# Nanobody substitutions at a helix-and-strand surface of CmtR

The nanobody covered a patch of the HTH-type transcriptional regulator CmtR where two helices, their adjoining loops and a pair of strands came together. This surface offered hydrophobic side chains, several charged groups and a stretch of strand backbone available for hydrogen bonding. Nothing here was measured: every structure and every effect on binding was computed.

Target sequence: MVKCETREDALARLGKALADPTRCRILVGLVDGISYPAQLAEHLGLTRSNVSNHLSCLRGCGLVVATYEGRQVHYALADEHLARALSELVKVVLAVDTTQPCLNEVGAST

Starting nanobody: QVQLVESGGGLVQPGGSLRLSCAASGFSLDIYLNSWVRQAPGEGFEWVSSISLTGTTRDGDSAKGRFTTSRDDAKNTLYLQMSNLQPEDTGVYYCATRSVYISGGGSESWGQGTQVTVSS

Computed backbone of the complex, before any changes:
Amino acid sequence: MVKCETREDALARLGKALADPTRCRILVGLVDGISYPAQLAEHLGLTRSNVSNHLSCLRGCGLVVATYEGRQVHYALADEHLARALSELVKVVLAVDTTQPCLNEVGAST
Amino acid sequence: QVQLVESGGGLVQPGGSLRLSCAASGFSLDIYLNSWVRQAPGEGFEWVSSISLTGTTRDGDSAKGRFTTSRDDAKNTLYLQMSNLQPEDTGVYYCATRSVYISGGGSESWGQGTQVTVSS
């Protein structure tokens, strides 16, 4: 029997994908409708290879889908709920105390 | 069925103002990228402005400082407030929507357009 992924496992996998600031910037660009790697690279001030590598990772994680139009490729978010969640997440305001550690004890078990 | 209907175009003198509306039915605008696009006589399409799911607006060079894009989610309507209009702004103005996610069909929807004419 194949075990179903729990909602908490799915959230943790999404969290790992979001742990990279560059991937976050790319995902927000997709939410804002910038779908071509060259345009993402230009808008974000990144190299095209860097953007392509991150898009490949996001695609492998199931967060984005590539669509080919002749020789061009463009990307979209994989799911409506992901798009809604990202659009709400960018509105979140965090009160961060930079003098305290973050994420230091959550994954302590090994 | 997805439908987009533009209105509010017309004849205006240089320096004048117009407010275009785009009423959407069959879907909610707030989960799509919404854009205004125009076509001058004998020319291709020119992107004017967009508003994203987050409410973030982006303006084309021709729109900066003169045009304001907004969305009223309660009325499911996209607006373009145009000011200081010049003859070069003459054209047919379309609203368009595009999904930013694949399960939304991945396609664009366009209205039929509304004519804006700026002449003295």

Numbering ran sequentially along each chain, with no antibody scheme. Residues belong to the nanobody unless labeled as the target's.

In the starting model, I31 and L33 of CDR1 rested against target R84 and G33, respectively. CDR2 covered the helices, with S52 and R58 engaging target D32. In CDR3, V100 and I102 each formed a main-chain hydrogen bond with target strand residue L77.

## CDR2 and CDR3 across the patch

With T54A/R98A/V100T/S103A, predicted binding came out far weaker than for the running best, then the starting nanobody. T54 had lain against target S87 and V90, R98 had hydrogen-bonded to the backbone of target G33, and V100 had covered target V31, while S103 had only grazed the surface. The mutant could not be placed reliably. Removing the arginine and adding a hydroxyl beside a target valine were plausible costs, but no substitution was isolated.

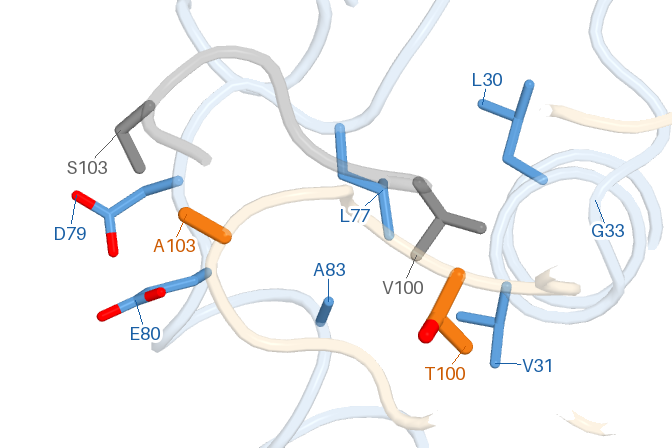
V100T and S103A are shown near target V31, L77, D79 and E80, with old side chains gray, new ones orange and target residues blue. Here and below, any dashes link polar atoms that lie close in one sampled model; the text goes by what most predictions agree on, which may be fewer bonds.

Modeling suggested that R58N/R98Y/V100P/I102L greatly loosened binding relative to the running best. R58 had formed a salt bridge with target D32 and contacted target I34 and H43, and I102 had sat against target V65 and A78. No dependable complex emerged. Proline lacks an amide hydrogen and restricts the backbone, so V100P may have disrupted pairing with target L77, although replacing both arginines could also have mattered.

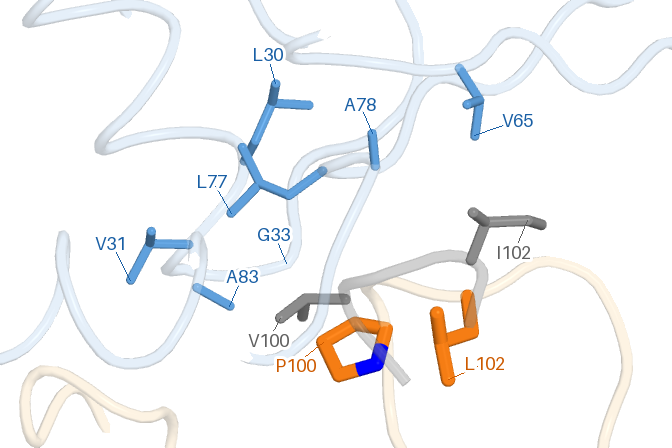
I102L and V100P are shown with target V31, V65, L77 and A78.

## CDR2 over the helices

The bottom line on L53Y was poorer predicted binding. Leucine had fitted among target V31, A83 and S87, spanning the two helices. The tyrosine mutant had no trustworthy binding orientation, so crowding by its larger, rigid ring remained an inference.

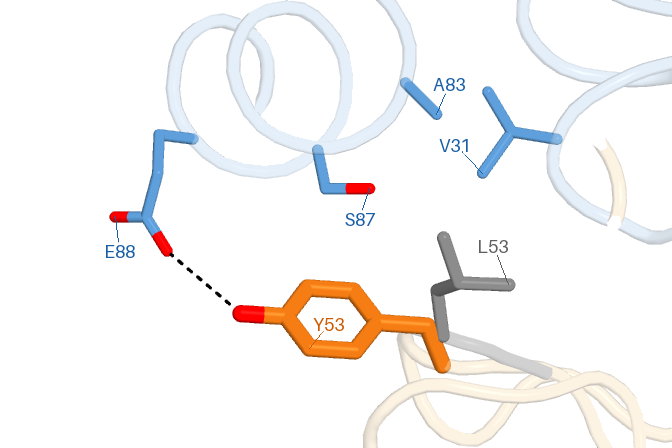
L53Y is shown beside target V31, A83, S87 and E88.

With S52A, computed binding came out about equal to that of the running best. Serine had both touched target D32 and hydrogen-bonded to it, whereas alanine kept only the packing. The hydrogen bond apparently added little, perhaps because water could satisfy the carboxylate equally well. The starting nanobody remained the running best.

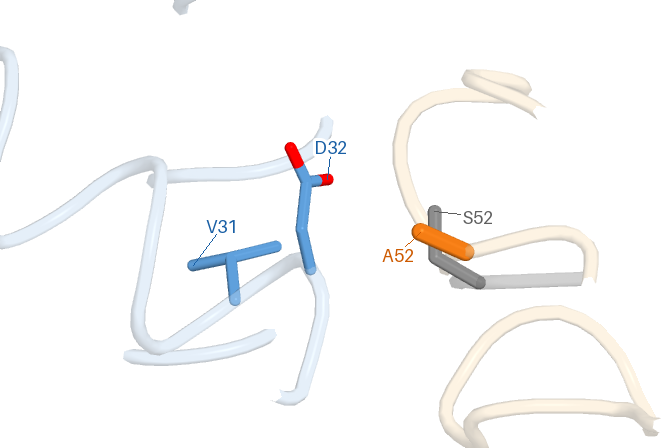
S52A is shown next to target V31 and D32.

## The strand and its surroundings

The modeled complex suggested that I102H tightened binding, and this mutant became the running best. Histidine preserved the contact with target V65 and the main-chain bond to target L77, but gave up isoleucine's contact with target A78. A flat, polar ring may have suited a partly exposed strand, though the contacts alone did not explain the gain.

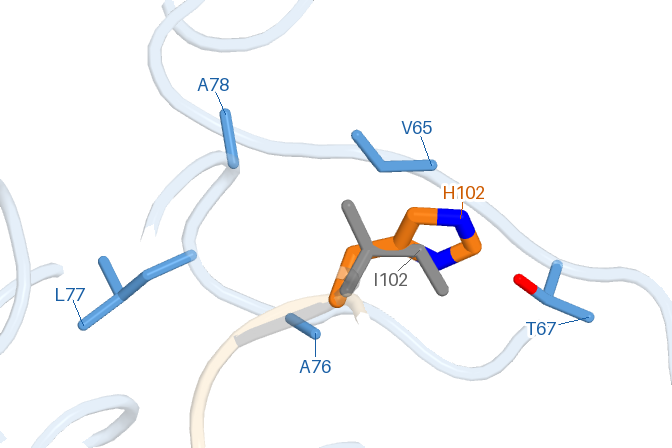
I102H is shown against target V65, T67, L77 and A78.

For I31Y/T56I/R58Q/V100K, the prediction was much poorer binding. In the running best, I31 had leaned on target R84, while T56 and R58 had only brushed target D32 and I34. V100 had supplied both packing against target V31 and pairing with the strand. The mutant found no reliable placement. Putting a long, charged lysine in that hydrophobic spot was a likely penalty, but it could not be separated from the other substitutions.

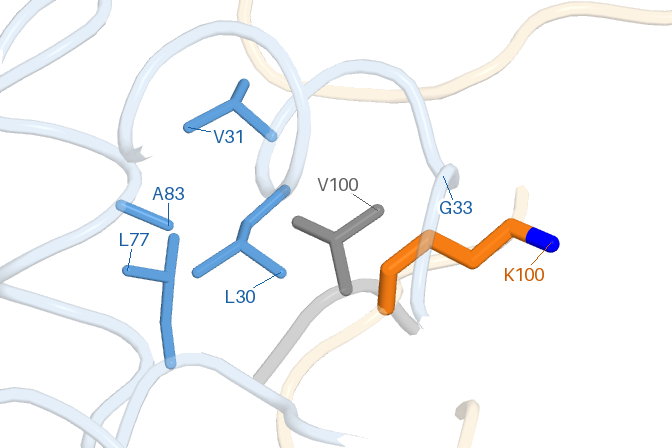
V100K is shown among target L30, V31, G33, L77 and A83.

With Y101W, predicted binding came out stronger than for the running best, and the substitution was carried forward alongside I102H. Tryptophan met the same target residues as tyrosine: L77, D79, E80 and A83, which ran from the strand through a loop into a helix. With no new partner, the larger indole probably helped by covering that surface more fully.

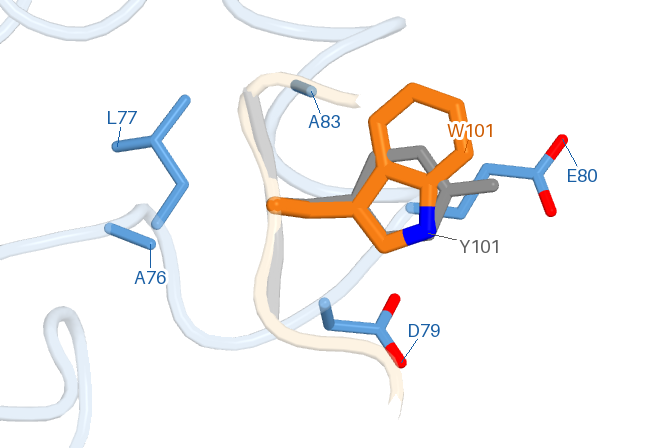
Y101W is shown with target L77, D79, E80 and A83.

Modeling indicated that I31L/S52R/R58W/W101E loosened binding sharply. The original residues had contacted target R84, D32, I34 and the surface around target D79, respectively, and no convincing complex was obtained after the change. Glutamate at 101 removed the aromatic face and would have brought negative charge toward target D79 and E80. That was a reasonable suspect, as was the added bulk in CDR2.

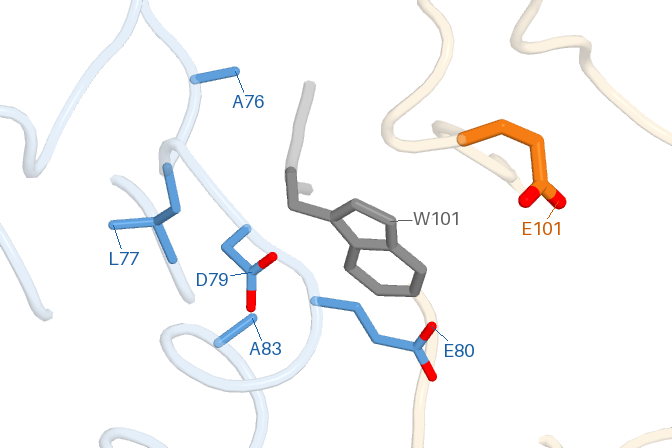
W101E is shown near target L77, D79, E80 and A83, with the mutant laid onto the earlier design's pose.

## CDR1 and CDR3 at the target loops

The net prediction for L33R was poorer binding. Leucine had rested on target G33, whereas arginine only skimmed target D32 and G33 and formed no salt bridge. Elsewhere, T56 lost contact with target D32, R58 left target I34, and R98 lost its hydrogen bond to target G33. The long, charged side chain seemed to unsettle its neighbors along this loop.

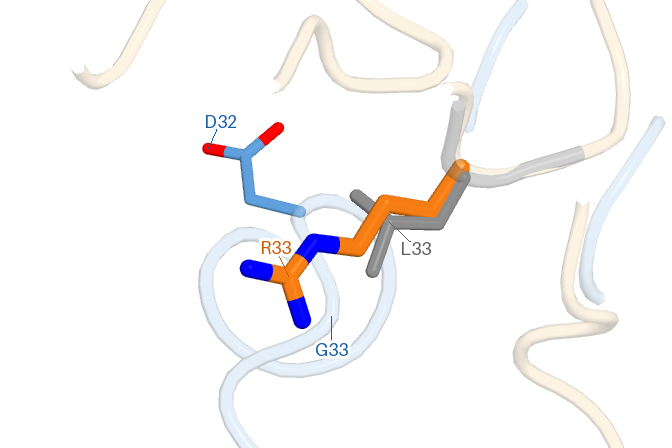
L33R is shown beside target D32 and G33.

With W101L, computed binding came out far weaker than for the running best. Tryptophan had spread across target L77, D79, E80 and A83, but the leucine mutant could not be positioned with confidence. Because this substitution was made alone, it suggested that hydrophobicity was insufficient here and that the site favored a broad aromatic ring.

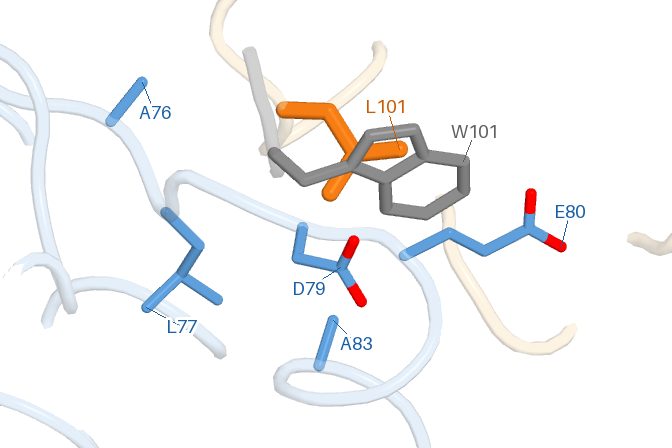
W101L is shown against target L77, D79, E80 and A83.

The modeled complex suggested that I31L/N34M/H102G/S103G loosened binding. G102 kept the main-chain bond to target L77 but had no side chain to cover target V65, and T56 lost contact with target D32. Position 34 had no consistent partner before or after, and G103 touched the strands only lightly. Some contacts appeared: L31 reached target E80 and A83, D30 formed a salt bridge with target R84, and the G104 backbone bonded to target T67. Lost packing and the flexibility of two more glycines may have outweighed these additions.

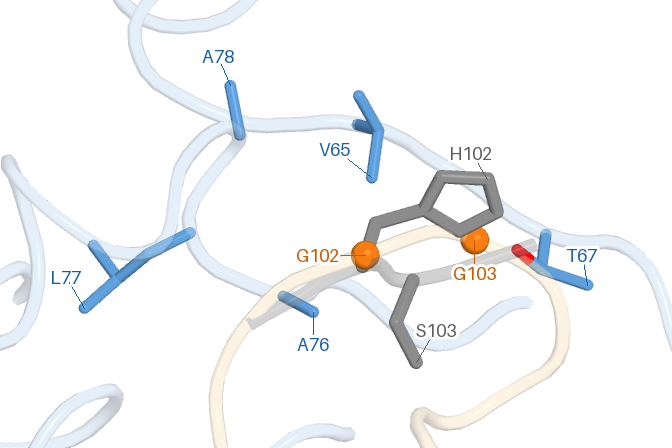
H102G and S103G are shown near target V65, T67 and L77.

## Around target V31 and S87

The bottom line on L53K was much poorer predicted binding. Leucine had contacted target V31 and S87 in the running best, and the lysine mutant yielded no credible arrangement. As with tyrosine, the side chain may have been too long, with the added cost of drawing a charge out of water.

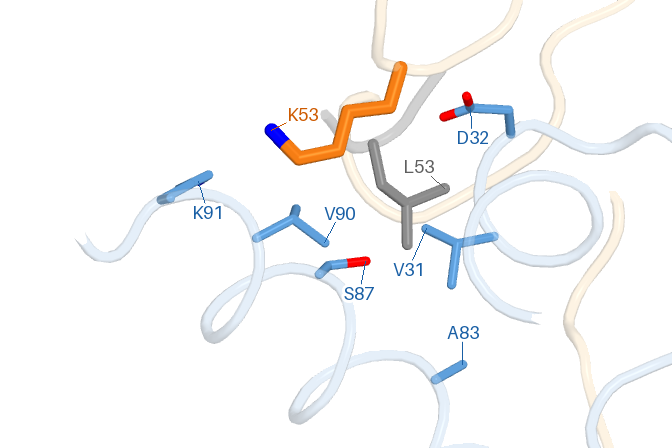
L53K is shown among target V31, D32, S87, V90 and K91.

With L53V, predicted binding came out about level with the running best, so leucine stayed. Valine held target V31 but no longer reached target S87. D30 gained a salt bridge to target R84, I31 met target E80, and the T54 backbone bonded to target D32, while L33, T56 and R58 lost contacts. A smaller nonpolar residue appeared acceptable, with gains and losses roughly canceling.

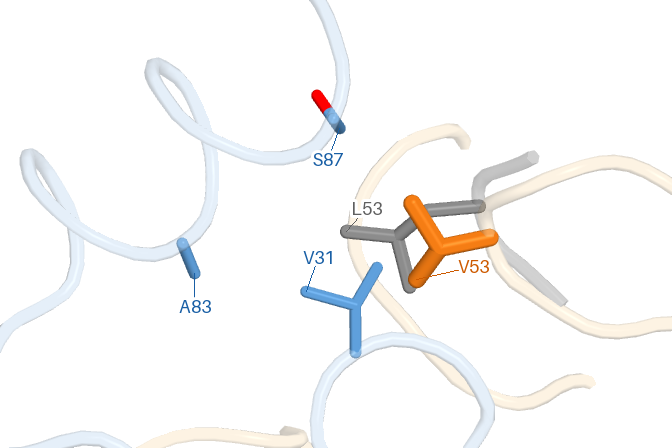
L53V is shown with target V31, A83 and S87.

The model suggested that S28P/L53P/R58S/G104P tightened binding, and all four substitutions entered the running best. P53 kept target V31 and let go of target S87, while S58 gave up arginine's contact with target I34. P28 just reached target R84, and position 104 still had no steady partner. I31 picked up target E80 and T54 picked up target V31, as L33 left target G33. The prolines may have stiffened the loops in a suitable shape, but no single substitution could be credited.

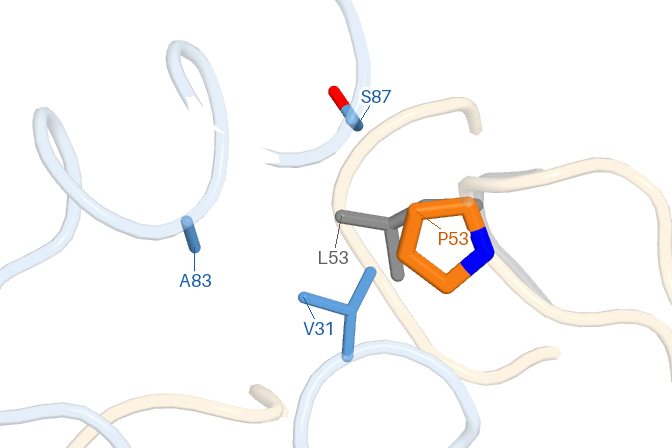
L53P is shown beside target V31, A83 and S87.

## Along the CDR3 loop

For S103G, the computed result was poorer binding. Neither serine nor glycine touched the target consistently, so contacts did not account for the difference. Glycine may have made the loop more mobile next to the strand-pairing segment, an effect that could also have contributed in the earlier mutant containing S103G.

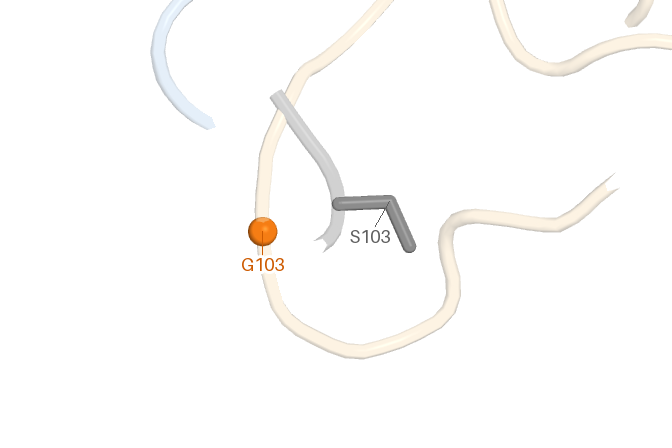
S103G is shown with no target residue close enough to be drawn.

With V100S, predicted binding came out far weaker than for the running best. Serine still touched target V31 and paired with target L77, and it added a hydrogen bond to the backbone of target V31. D30 gained a salt bridge to target K91, while T54 traded its packing on target V31 and V90 for contacts with target D32. The new polar interactions apparently did not repay the loss of hydrophobic coverage.

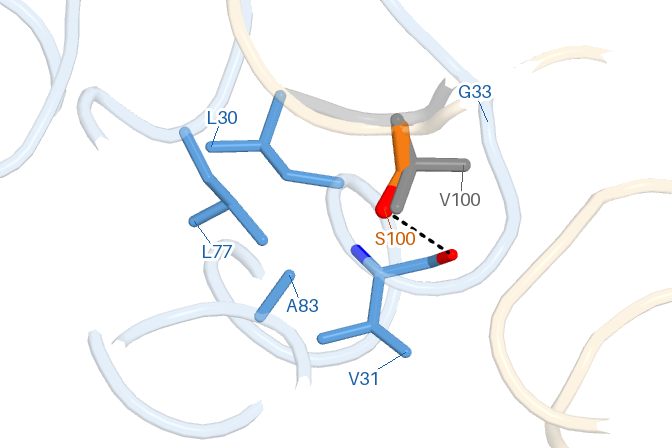
V100S is shown among target L30, V31, G33, L77 and A83.

## The interface as a whole

The best design overall carried S28P/L53P/R58S/Y101W/I102H/G104P. It was predicted to bind far better than the starting nanobody, and its interface was modeled with confidence.

Final nanobody: QVQLVESGGGLVQPGGSLRLSCAASGFPLDIYLNSWVRQAPGEGFEWVSSISPTGTTSDGDSAKGRFTTSRDDAKNTLYLQMSNLQPEDTGVYYCATRSVWHSPGGSESWGQGTQVTVSS

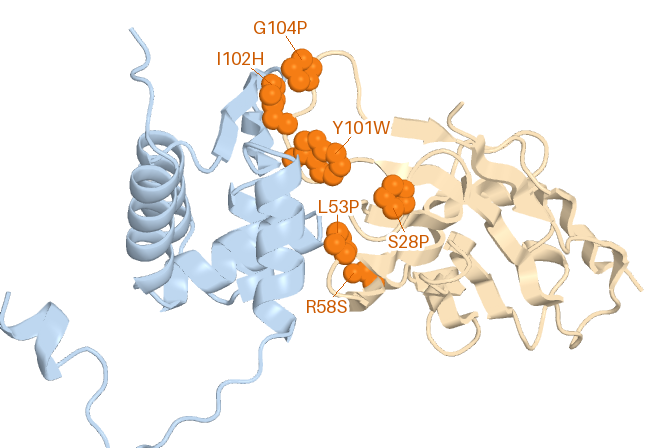
The whole final complex is shown with the target pale blue, the nanobody pale orange and the side chains that differ from the start as orange spheres.

The predictions favored a CDR3 that paired its backbone with target L77 through positions 100 and 102. They preferred valine at 100 against target V31, a large aromatic at 101 across target L77, D79 and E80, and histidine over isoleucine at 102 beside target V65. Position 53 suited a nonpolar, nonaromatic residue on target V31: leucine, valine or, with its accompanying substitutions, proline.

Around this core, the favored design kept I31 on target E80 and R84, T54 on target V31, D32 and V90, and R98 bonded to target G33, although none was tested alone. The S52 hydroxyl and the arginine at 58 appeared dispensable. The predictions argued against arginine at 33, lysine or tyrosine at 53, serine at 100, leucine at 101 and glycine at 103, and against trading hydrophobic coverage of target V31 for extra polar contacts.